An isoleucine near the C-terminal end of a bacterial methyl-accepting chemotaxis sensory transducer offers a hydrophobic foothold on a helical surface rich in charged side chains. This protein is the target of a 94-residue helical minibinder. All structures and binding outcomes described here come from computational prediction, and none has been measured.

The target sequence is: MGLFDSFKKNSSAAPAATTANNPDTQELDFMSAIEAHVRWKVRLENYIDGNNAEKLDPDIVCQDNQCILGKWIYGAGQKYKDNPLFEEIRVVHTDFHKGAAQIIRMSDAGEKTAAMDMVQRGDHYKNSQRIKSKLARLHIELKGGEE

The starting binder sequence is: DDEEELKKLKSFEKQHKELQKKFLKFAEEGDEEKVEEIEKQFIAVYKKFKKMIKKVSDETIKEEMEEALEDNLDLFIKLLEKYLLKKLKKKLSQ

Predicted structure:
Amino acid sequence: MGLFDSFKKNSSAAPAATTANNPDTQELDFMSAIEAHVRWKVRLENYIDGNNAEKLDPDIVCQDNQCILGKWIYGAGQKYKDNPLFEEIRVVHTDFHKGAAQIIRMSDAGEKTAAMDMVQRGDHYKNSQRIKSKLARLHIELKGGEE
Amino acid sequence: DDEEELKKLKSFEKQHKELQKKFLKFAEEGDEEKVEEIEKQFIAVYKKFKKMIKKVSDETIKEEMEEALEDNLDLFIKLLEKYLLKKLKKKLSQ
């Protein structure tokens, strides 16, 4: 049932996606955003290893405003722009996308060992950990109500 | 007063450690429902812990407890990442 739930959601989204260009949803699903960034690790590893036929364009990947979190940061999330944790997330998220793009460029240039090191233990990995932890903290702050 | 605050804060640390242990168990078993339940319980304890820390008057104790709270969350997020990566890699290898 879970696989079919995901399939049905995708197959019914095309008309809703058109109307969602004016989304009333101002909430970010923080746990889904965390999971998406975990998937980026696997996605980059597979790209470097050549296990995925997917072509990744580093000029698109470096843009921090195309993903779900990025759209929220520069859209509905702006109501939290004076929150220091929100600004920390924005900065680290920008660096995450730049790092991912750099990893793709290194891999395309044949520097696959160095690219893998950045995914698994370098500054890009550290930024990924920071994003996940900061998203969890913000989620708790916003969903738990006040202090 | 300070001794009572420390007891309460150590109790929250103990609760987080027990939840992390349960998380590892259910994650290894592949019990997604229990994993989600542990996430909710961890966050509930985190909120209580954070509220209690704000009431601490001793700045040194307060800073120590804030650091412990952040360390507990960071460790839990690392456990969650390992779980999600293991699931994703298992799915892709099939």

In the starting model, Ile43, Tyr46 and Lys47 of the binder's second helix gather around that isoleucine, target Ile140. The binder's third helix runs from target Arg137, past Ser133 and Lys132, to Val38 and Val42. Every substitution is made in the binder, and each trial is built on and compared with the current lead, the best design up to that point.

The first trial changes phenylalanine 42 to tryptophan, and predicted binding is reduced. Phe42, in the second helix, has no persistent contact with the target, and the variant cannot be docked with confidence. The larger ring may disturb the binder's own packing, although no contact shows this.

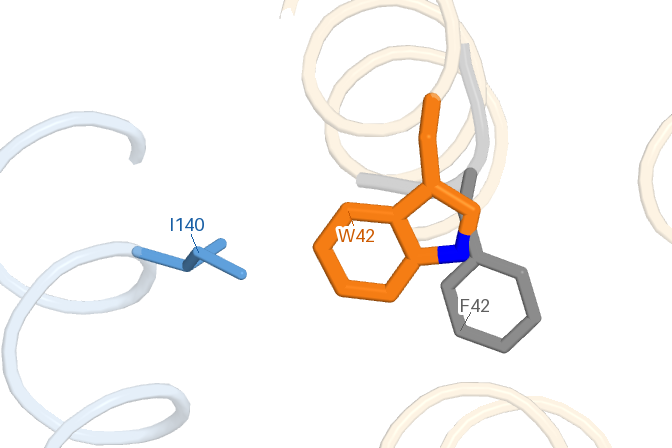
Phenylalanine 42 to tryptophan is shown with target Ile140, with the old side chain in gray, the new one in orange and the target in blue. Only one of the repeated predictions is pictured each time, with dashes for its possible hydrogen bonds; the discussion ignores those that don't recur across predictions.

Trial 2 combines tyrosine 46 to asparagine, lysine 47 to histidine and glutamate 81 to aspartate, giving a better predicted binder. Asn46 still rests against target Ile140. Where Lys47 only packed against target Ile140 and Gly144, His47 hydrogen bonds to their backbone and lies against Lys143 and Gly144. On the third helix, the shorter Asp81 keeps the salt bridge to target Lys132 but gives up Val38 and Gln129. The binder also shifts, bringing its Glu39 to target Met31 and its Ile43 to target His139. This trial cannot apportion the credit, and all three substitutions pass into the current lead.

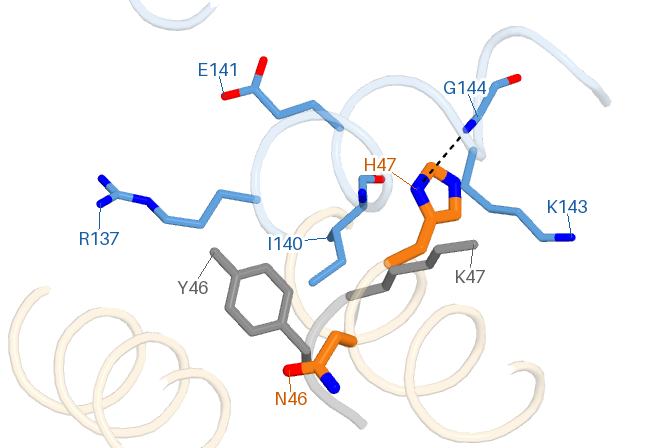
Lysine 47 to histidine and tyrosine 46 to asparagine are shown with target Arg137, Ile140, Glu141, Lys143 and Gly144.

In trial 3, leucine 85 to asparagine is predicted to destabilize the complex. Leu85, on the third helix, lies against target Val38 and Lys41, whereas asparagine only grazes these and Val42. A short polar amide is probably a weak match for valines and the hydrocarbon stem of a lysine.

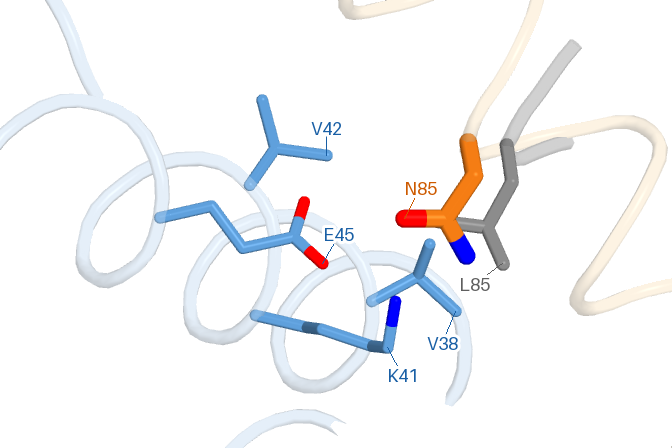
Leucine 85 to asparagine is shown with target Val38, Lys41, Val42 and Glu45.

Trial 4, leucine 84 to lysine, yields a far poorer predicted binder. Leu84 covers target Glu35 and Val38, and with lysine no reliable arrangement emerges. Although a lysine could in principle pair with the glutamate, nonpolar cover for the valine appears to matter more.

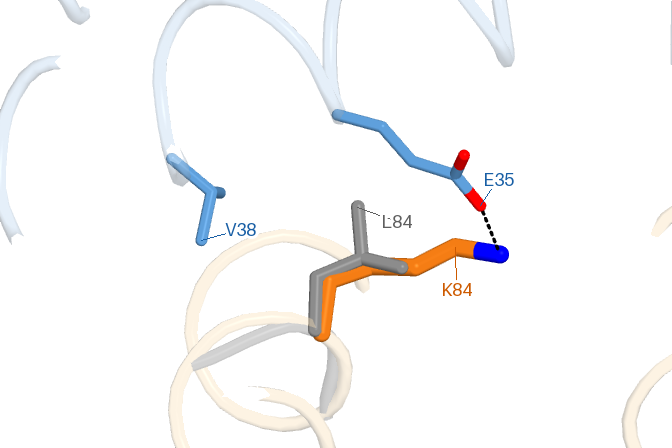
Leucine 84 to lysine is shown with target Glu35 and Val38.

Trial 5 returns asparagine 46 to tyrosine, and predicted binding is greatly reduced. Both residues touch target Ile140, but with tyrosine the binder moves. Its Asp74 gains a salt bridge to target Arg137, while its Glu39, Ile43 and Leu84 lose target Met31, His139 and Val38, respectively. This reversal suggests that the smaller Asn46 contributed to the gain in trial 2 by letting the helices seat differently.

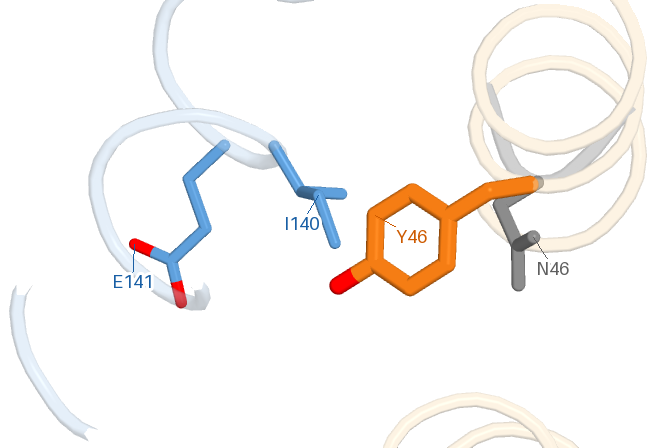
Asparagine 46 to tyrosine is shown with target Ile140 and Glu141, with the old binder overlaid on the new pose.

Together, aspartate 74 to isoleucine, aspartate 81 to glutamate and leucine 85 to phenylalanine are predicted to destabilize the complex severely in trial 6. In the current lead, Asp74 hydrogen bonds to target Ser133, Asp81 pairs with target Lys132, and Leu85 meets target Val38 and Lys41. Isoleucine cannot make that side-chain hydrogen bond, and the other changes add length or bulk. The variant's placement is too uncertain to identify a cause.

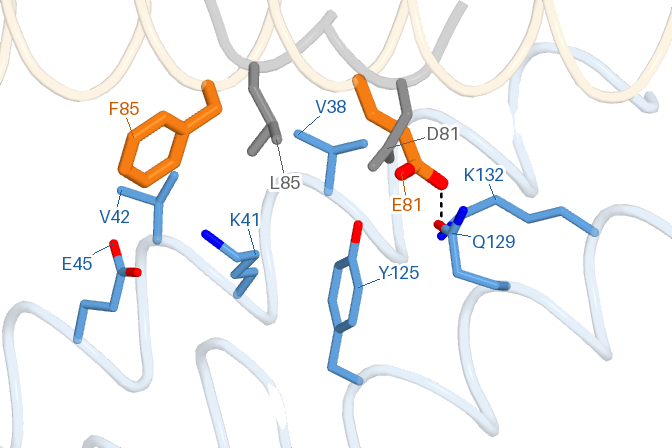
Leucine 85 to phenylalanine and aspartate 81 to glutamate are shown with target Val38, Lys41, Val42, Glu45, Tyr125, Gln129 and Lys132.

Trial 7 introduces glutamate 70 to proline, leucine 85 to valine and leucine 88 to histidine, and the result is a poorer predicted binder. Pro70 loses the glutamate's faint contact with target Arg137, and Val85 only brushes target Val38 and Val42. His88 keeps target Arg39 but leaves Val42. Thinner hydrophobic packing and a proline in the third helix could each contribute.

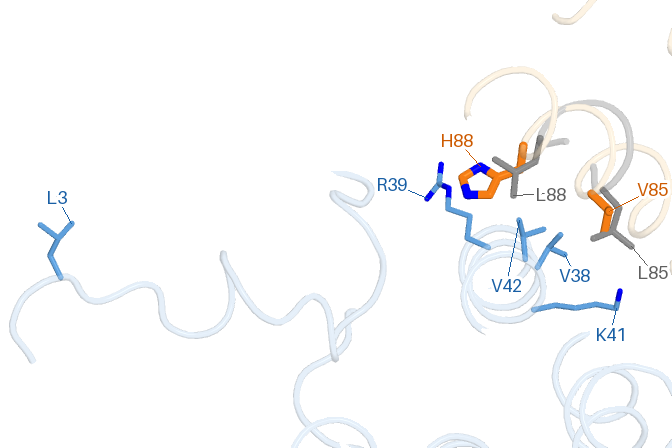
Leucine 88 to histidine and leucine 85 to valine are shown with target Leu3, Val38, Arg39, Lys41 and Val42.

Predicted binding is sharply reduced by leucine 73 to aspartate in trial 8. Leu73, on the third helix, leans on target Arg137, and the aspartate variant finds no dependable binding mode. An acid beside an arginine looks attractive, but this position probably needs nonpolar contact with the arginine's stem, where burying a charge would be costly.

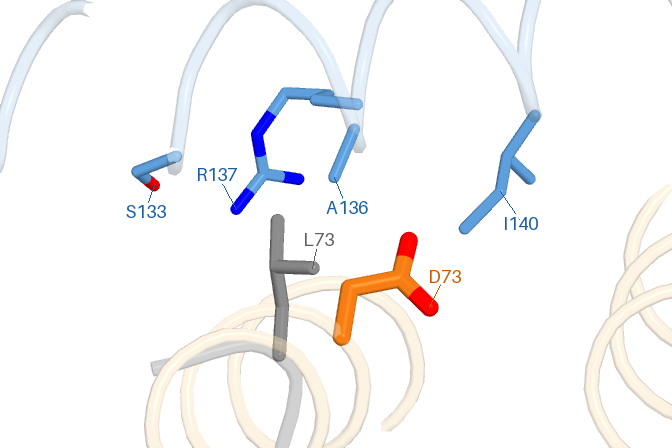
Leucine 73 to aspartate is shown with target Ser133, Ala136, Arg137 and Ile140.

Trial 9 makes leucine 85 to phenylalanine alone, which is predicted to destabilize the complex. The ring retains target Lys41 and reaches Val42 and Glu45 but leaves Val38, and binder His47 loses its hydrogen bond to the backbone of target Ile140. Leucine seems to fit best among the residues tried here. The loss is smaller than in trial 6, implying that the other substitutions there added to it.

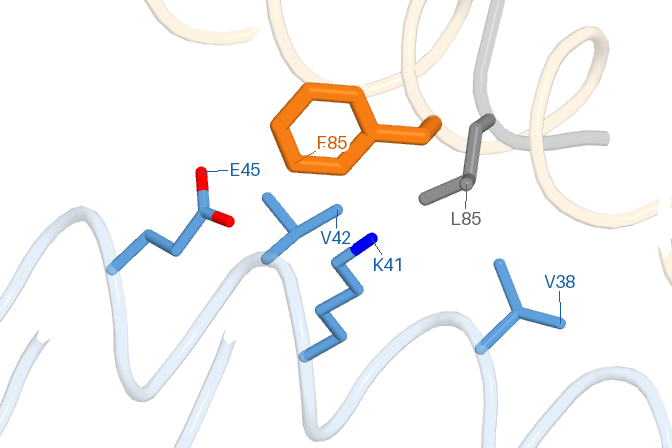
Leucine 85 to phenylalanine is shown with target Val38, Lys41, Val42 and Glu45.

With phenylalanine 42 to methionine, trial 10 produces a poorer predicted binder. Phe42 now skims target Ile140, while methionine makes no lasting contact. The binder shifts, and new contacts, including a salt bridge from its Lys51 to target Glu147, do not compensate. As with tryptophan, the effect may arise within the binder's fold.

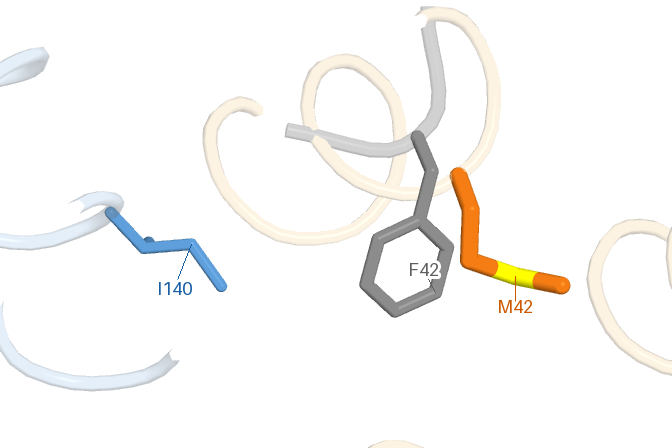
Phenylalanine 42 to methionine is shown with target Ile140.

In trial 11, glutamate 39 to tyrosine is predicted to stabilize the complex greatly. Glu39, on the second helix, touches only target Met31. Tyrosine packs against target Met31, Ile34 and His139 and hydrogen bonds to the histidine. Its ring and hydroxyl plausibly suit a largely nonpolar patch with a polar partner at the edge. Binder Glu36 also gains target Met31, binder Leu80 gains target Ile34, and binder Asp74 pairs with target Arg137. Tyr39 joins the current lead.

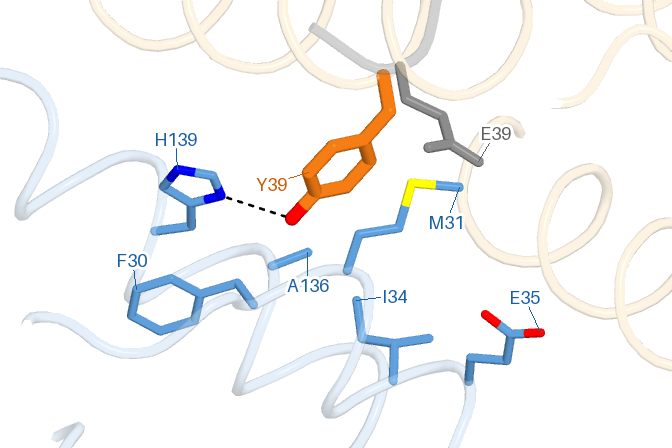
Glutamate 39 to tyrosine is shown with target Phe30, Met31, Ile34, Glu35, Ala136 and His139.

Trial 12 brings together histidine 47 to glycine, leucine 84 to arginine and leucine 88 to glutamine, and predicted binding is much reduced. Gly47 loses the histidine's hydrogen bond to target Ile140 and its packing against Lys143. Arg84 still lies on target Glu35 and Val38, but Gln88 keeps only target Val42, releasing Val38 and Arg39. Binder Lys87 also loses its salt bridge to target Glu35. Both ends of the interface are affected, so no single substitution can be blamed.

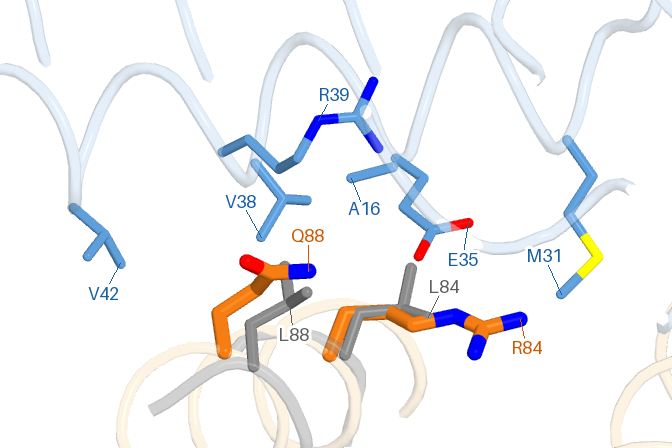
Leucine 84 to arginine and leucine 88 to glutamine are shown with target Ala16, Met31, Glu35, Val38, Arg39 and Val42, with the old binder overlaid on the new pose.

Trial 13 changes leucine 88 to tryptophan, and predicted binding is improved. Leu88, late in the third helix, contacts target Val38, Arg39 and Val42. Tryptophan gives up the valines to lie against Glu35 and Arg39, hydrogen bonding to the glutamate. An indole offers a broad face to an arginine and an NH donor to an acid, which may explain the gain. The current lead now includes Trp88.

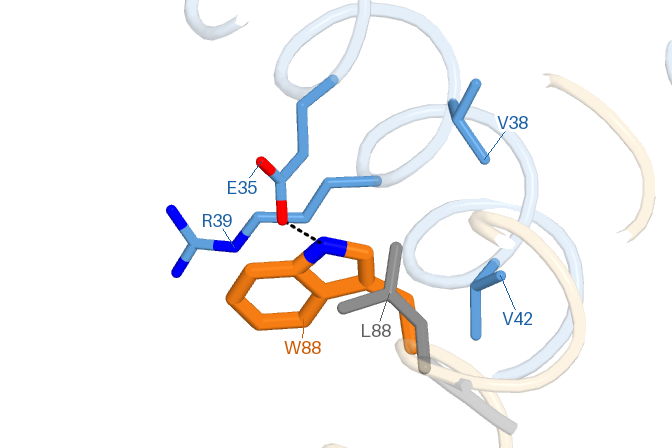
Leucine 88 to tryptophan is shown with target Glu35, Val38, Arg39 and Val42.

Leucine 73 to tryptophan, in trial 14, makes a far poorer predicted binder. Both side chains pack against target Arg137 and Ile140, but binder Leu80 loses target Ile34. The larger ring may wedge the helix away, though the contacts account for little of so large a loss.

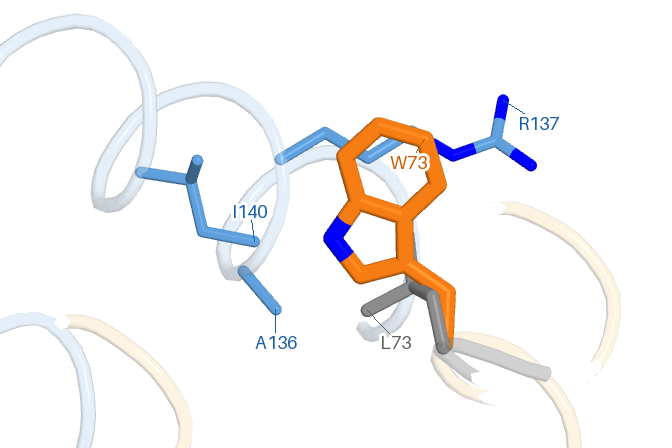
Leucine 73 to tryptophan is shown with target Ala136, Arg137 and Ile140.

Trial 15 combines glutamate 36 to tyrosine, leucine 73 to tryptophan and leucine 84 to histidine, which are predicted to destabilize the complex strongly. Tyr36 and Trp73 keep their predecessors' partners, and His84 adds target Met31 to Glu35 and Val38. These contacts do not explain the result. Trp73 alone is enough for a large loss, so the other two substitutions cannot be judged.

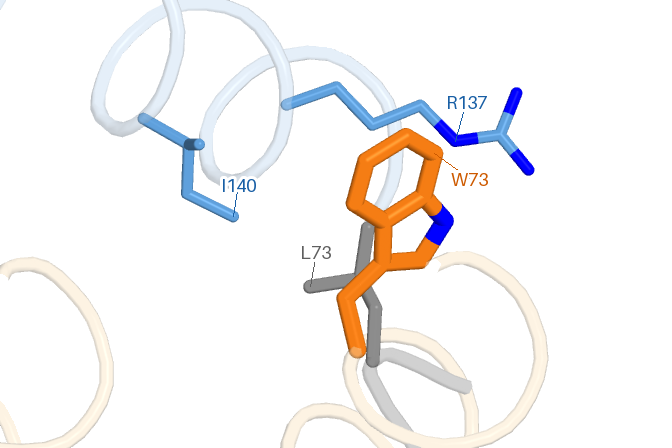
Leucine 73 to tryptophan is shown with target Arg137 and Ile140, with the old binder overlaid on the new pose.

For valine 35 to threonine, glutamate 70 to aspartate and leucine 80 to proline in trial 16, predicted binding is heavily reduced. Thr35 loses a marginal contact with target Met31, while Asp70 preserves the salt bridge to target Arg137. Pro80 no longer holds target Ile34. Proline lacks the backbone NH that a helix needs, making it a likely but unproven cause.

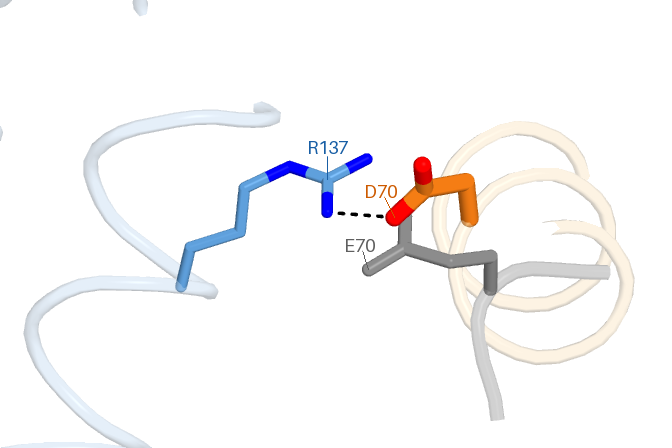
Glutamate 70 to aspartate is shown with target Arg137.

Trial 17, glutamate 70 to glutamine, leaves predicted binding essentially unchanged, and the current lead stands. The neutral amide replaces a salt bridge to target Arg137 with glancing contacts to Ser133 and Arg137. Salt bridges from binder Asp74 to target Arg137 and binder Lys50 to target Glu141 also disappear, while binder Tyr39 gains steady contact with target Ile34. These charge pairs may contribute little, perhaps because water competes for them.

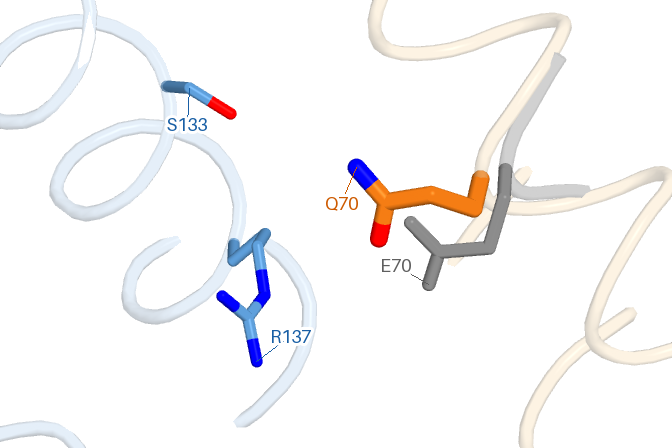
Glutamate 70 to glutamine is shown with target Ser133 and Arg137.

In trial 18, histidine 47 to glutamine, leucine 80 to proline and aspartate 81 to methionine give a much poorer predicted binder. The replaced residues supply the hydrogen bond to target Ile140, the packing on target Ile34 and the salt bridge to target Lys132, respectively. No convincing complex is modelled. Pro80 is again suspect, but its effect is not isolated.

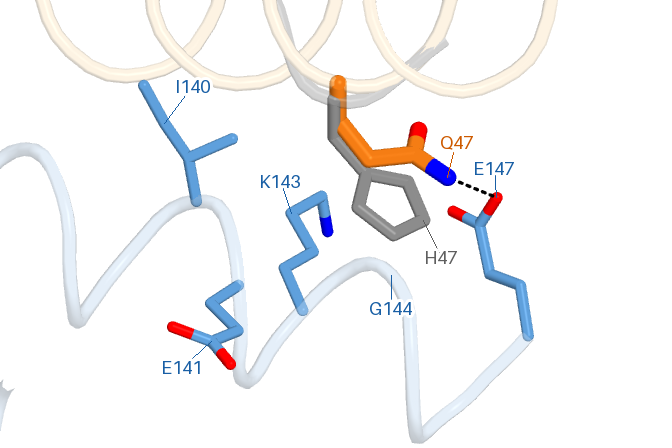
Histidine 47 to glutamine is shown with target Ile140, Glu141, Lys143, Gly144 and Glu147.

The best design overall is that of trial 13, carrying Tyr39, Asn46, His47, Asp81 and Trp88. It is a far better predicted binder than the starting design, and its interface is modelled with confidence.

Its sequence is: DDEEELKKLKSFEKQHKELQKKFLKFAEEGDEEKVEEIYKQFIAVNHKFKKMIKKVSDETIKEEMEEALEDNLDLFIKLLDKYLLKKWKKKLSQ

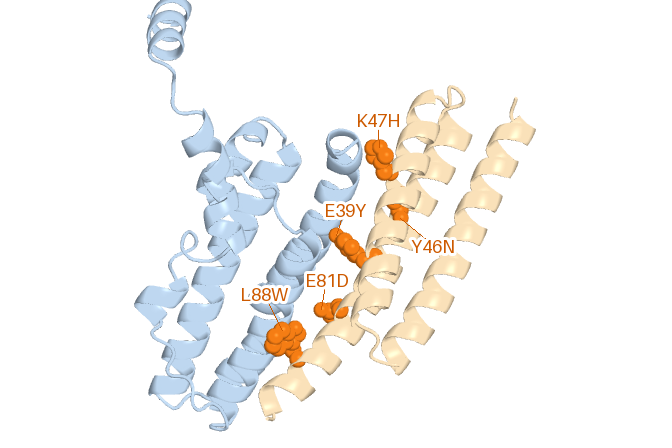
The final complex is shown with the target in pale blue, the binder in pale orange and the side chains that differ from the start as orange spheres.

For this target, the predictions favor aromatic residues able to hydrogen bond at two binder positions: tyrosine at 39, against target Met31 and His139, and tryptophan at 88, against target Glu35 and Arg39. Around target Ile140, they favor a small asparagine over tyrosine at binder position 46, accompanied by Ile43 and His47. Along the binder's third helix, they favor leucine at 73 for target Arg137 and Ile140, and at 84 and 85 for target Val38. Binder Phe42 is worth keeping despite its minimal contact. Binder Asp81 pairs with target Lys132, though its separate value is untested, whereas the charge at binder position 70 appears dispensable. The predictions disfavor charge or extra bulk at binder position 73, lysine at 84, and shorter or aromatic residues at 85. Proline in the third helix, tried only in combination, also seems best avoided.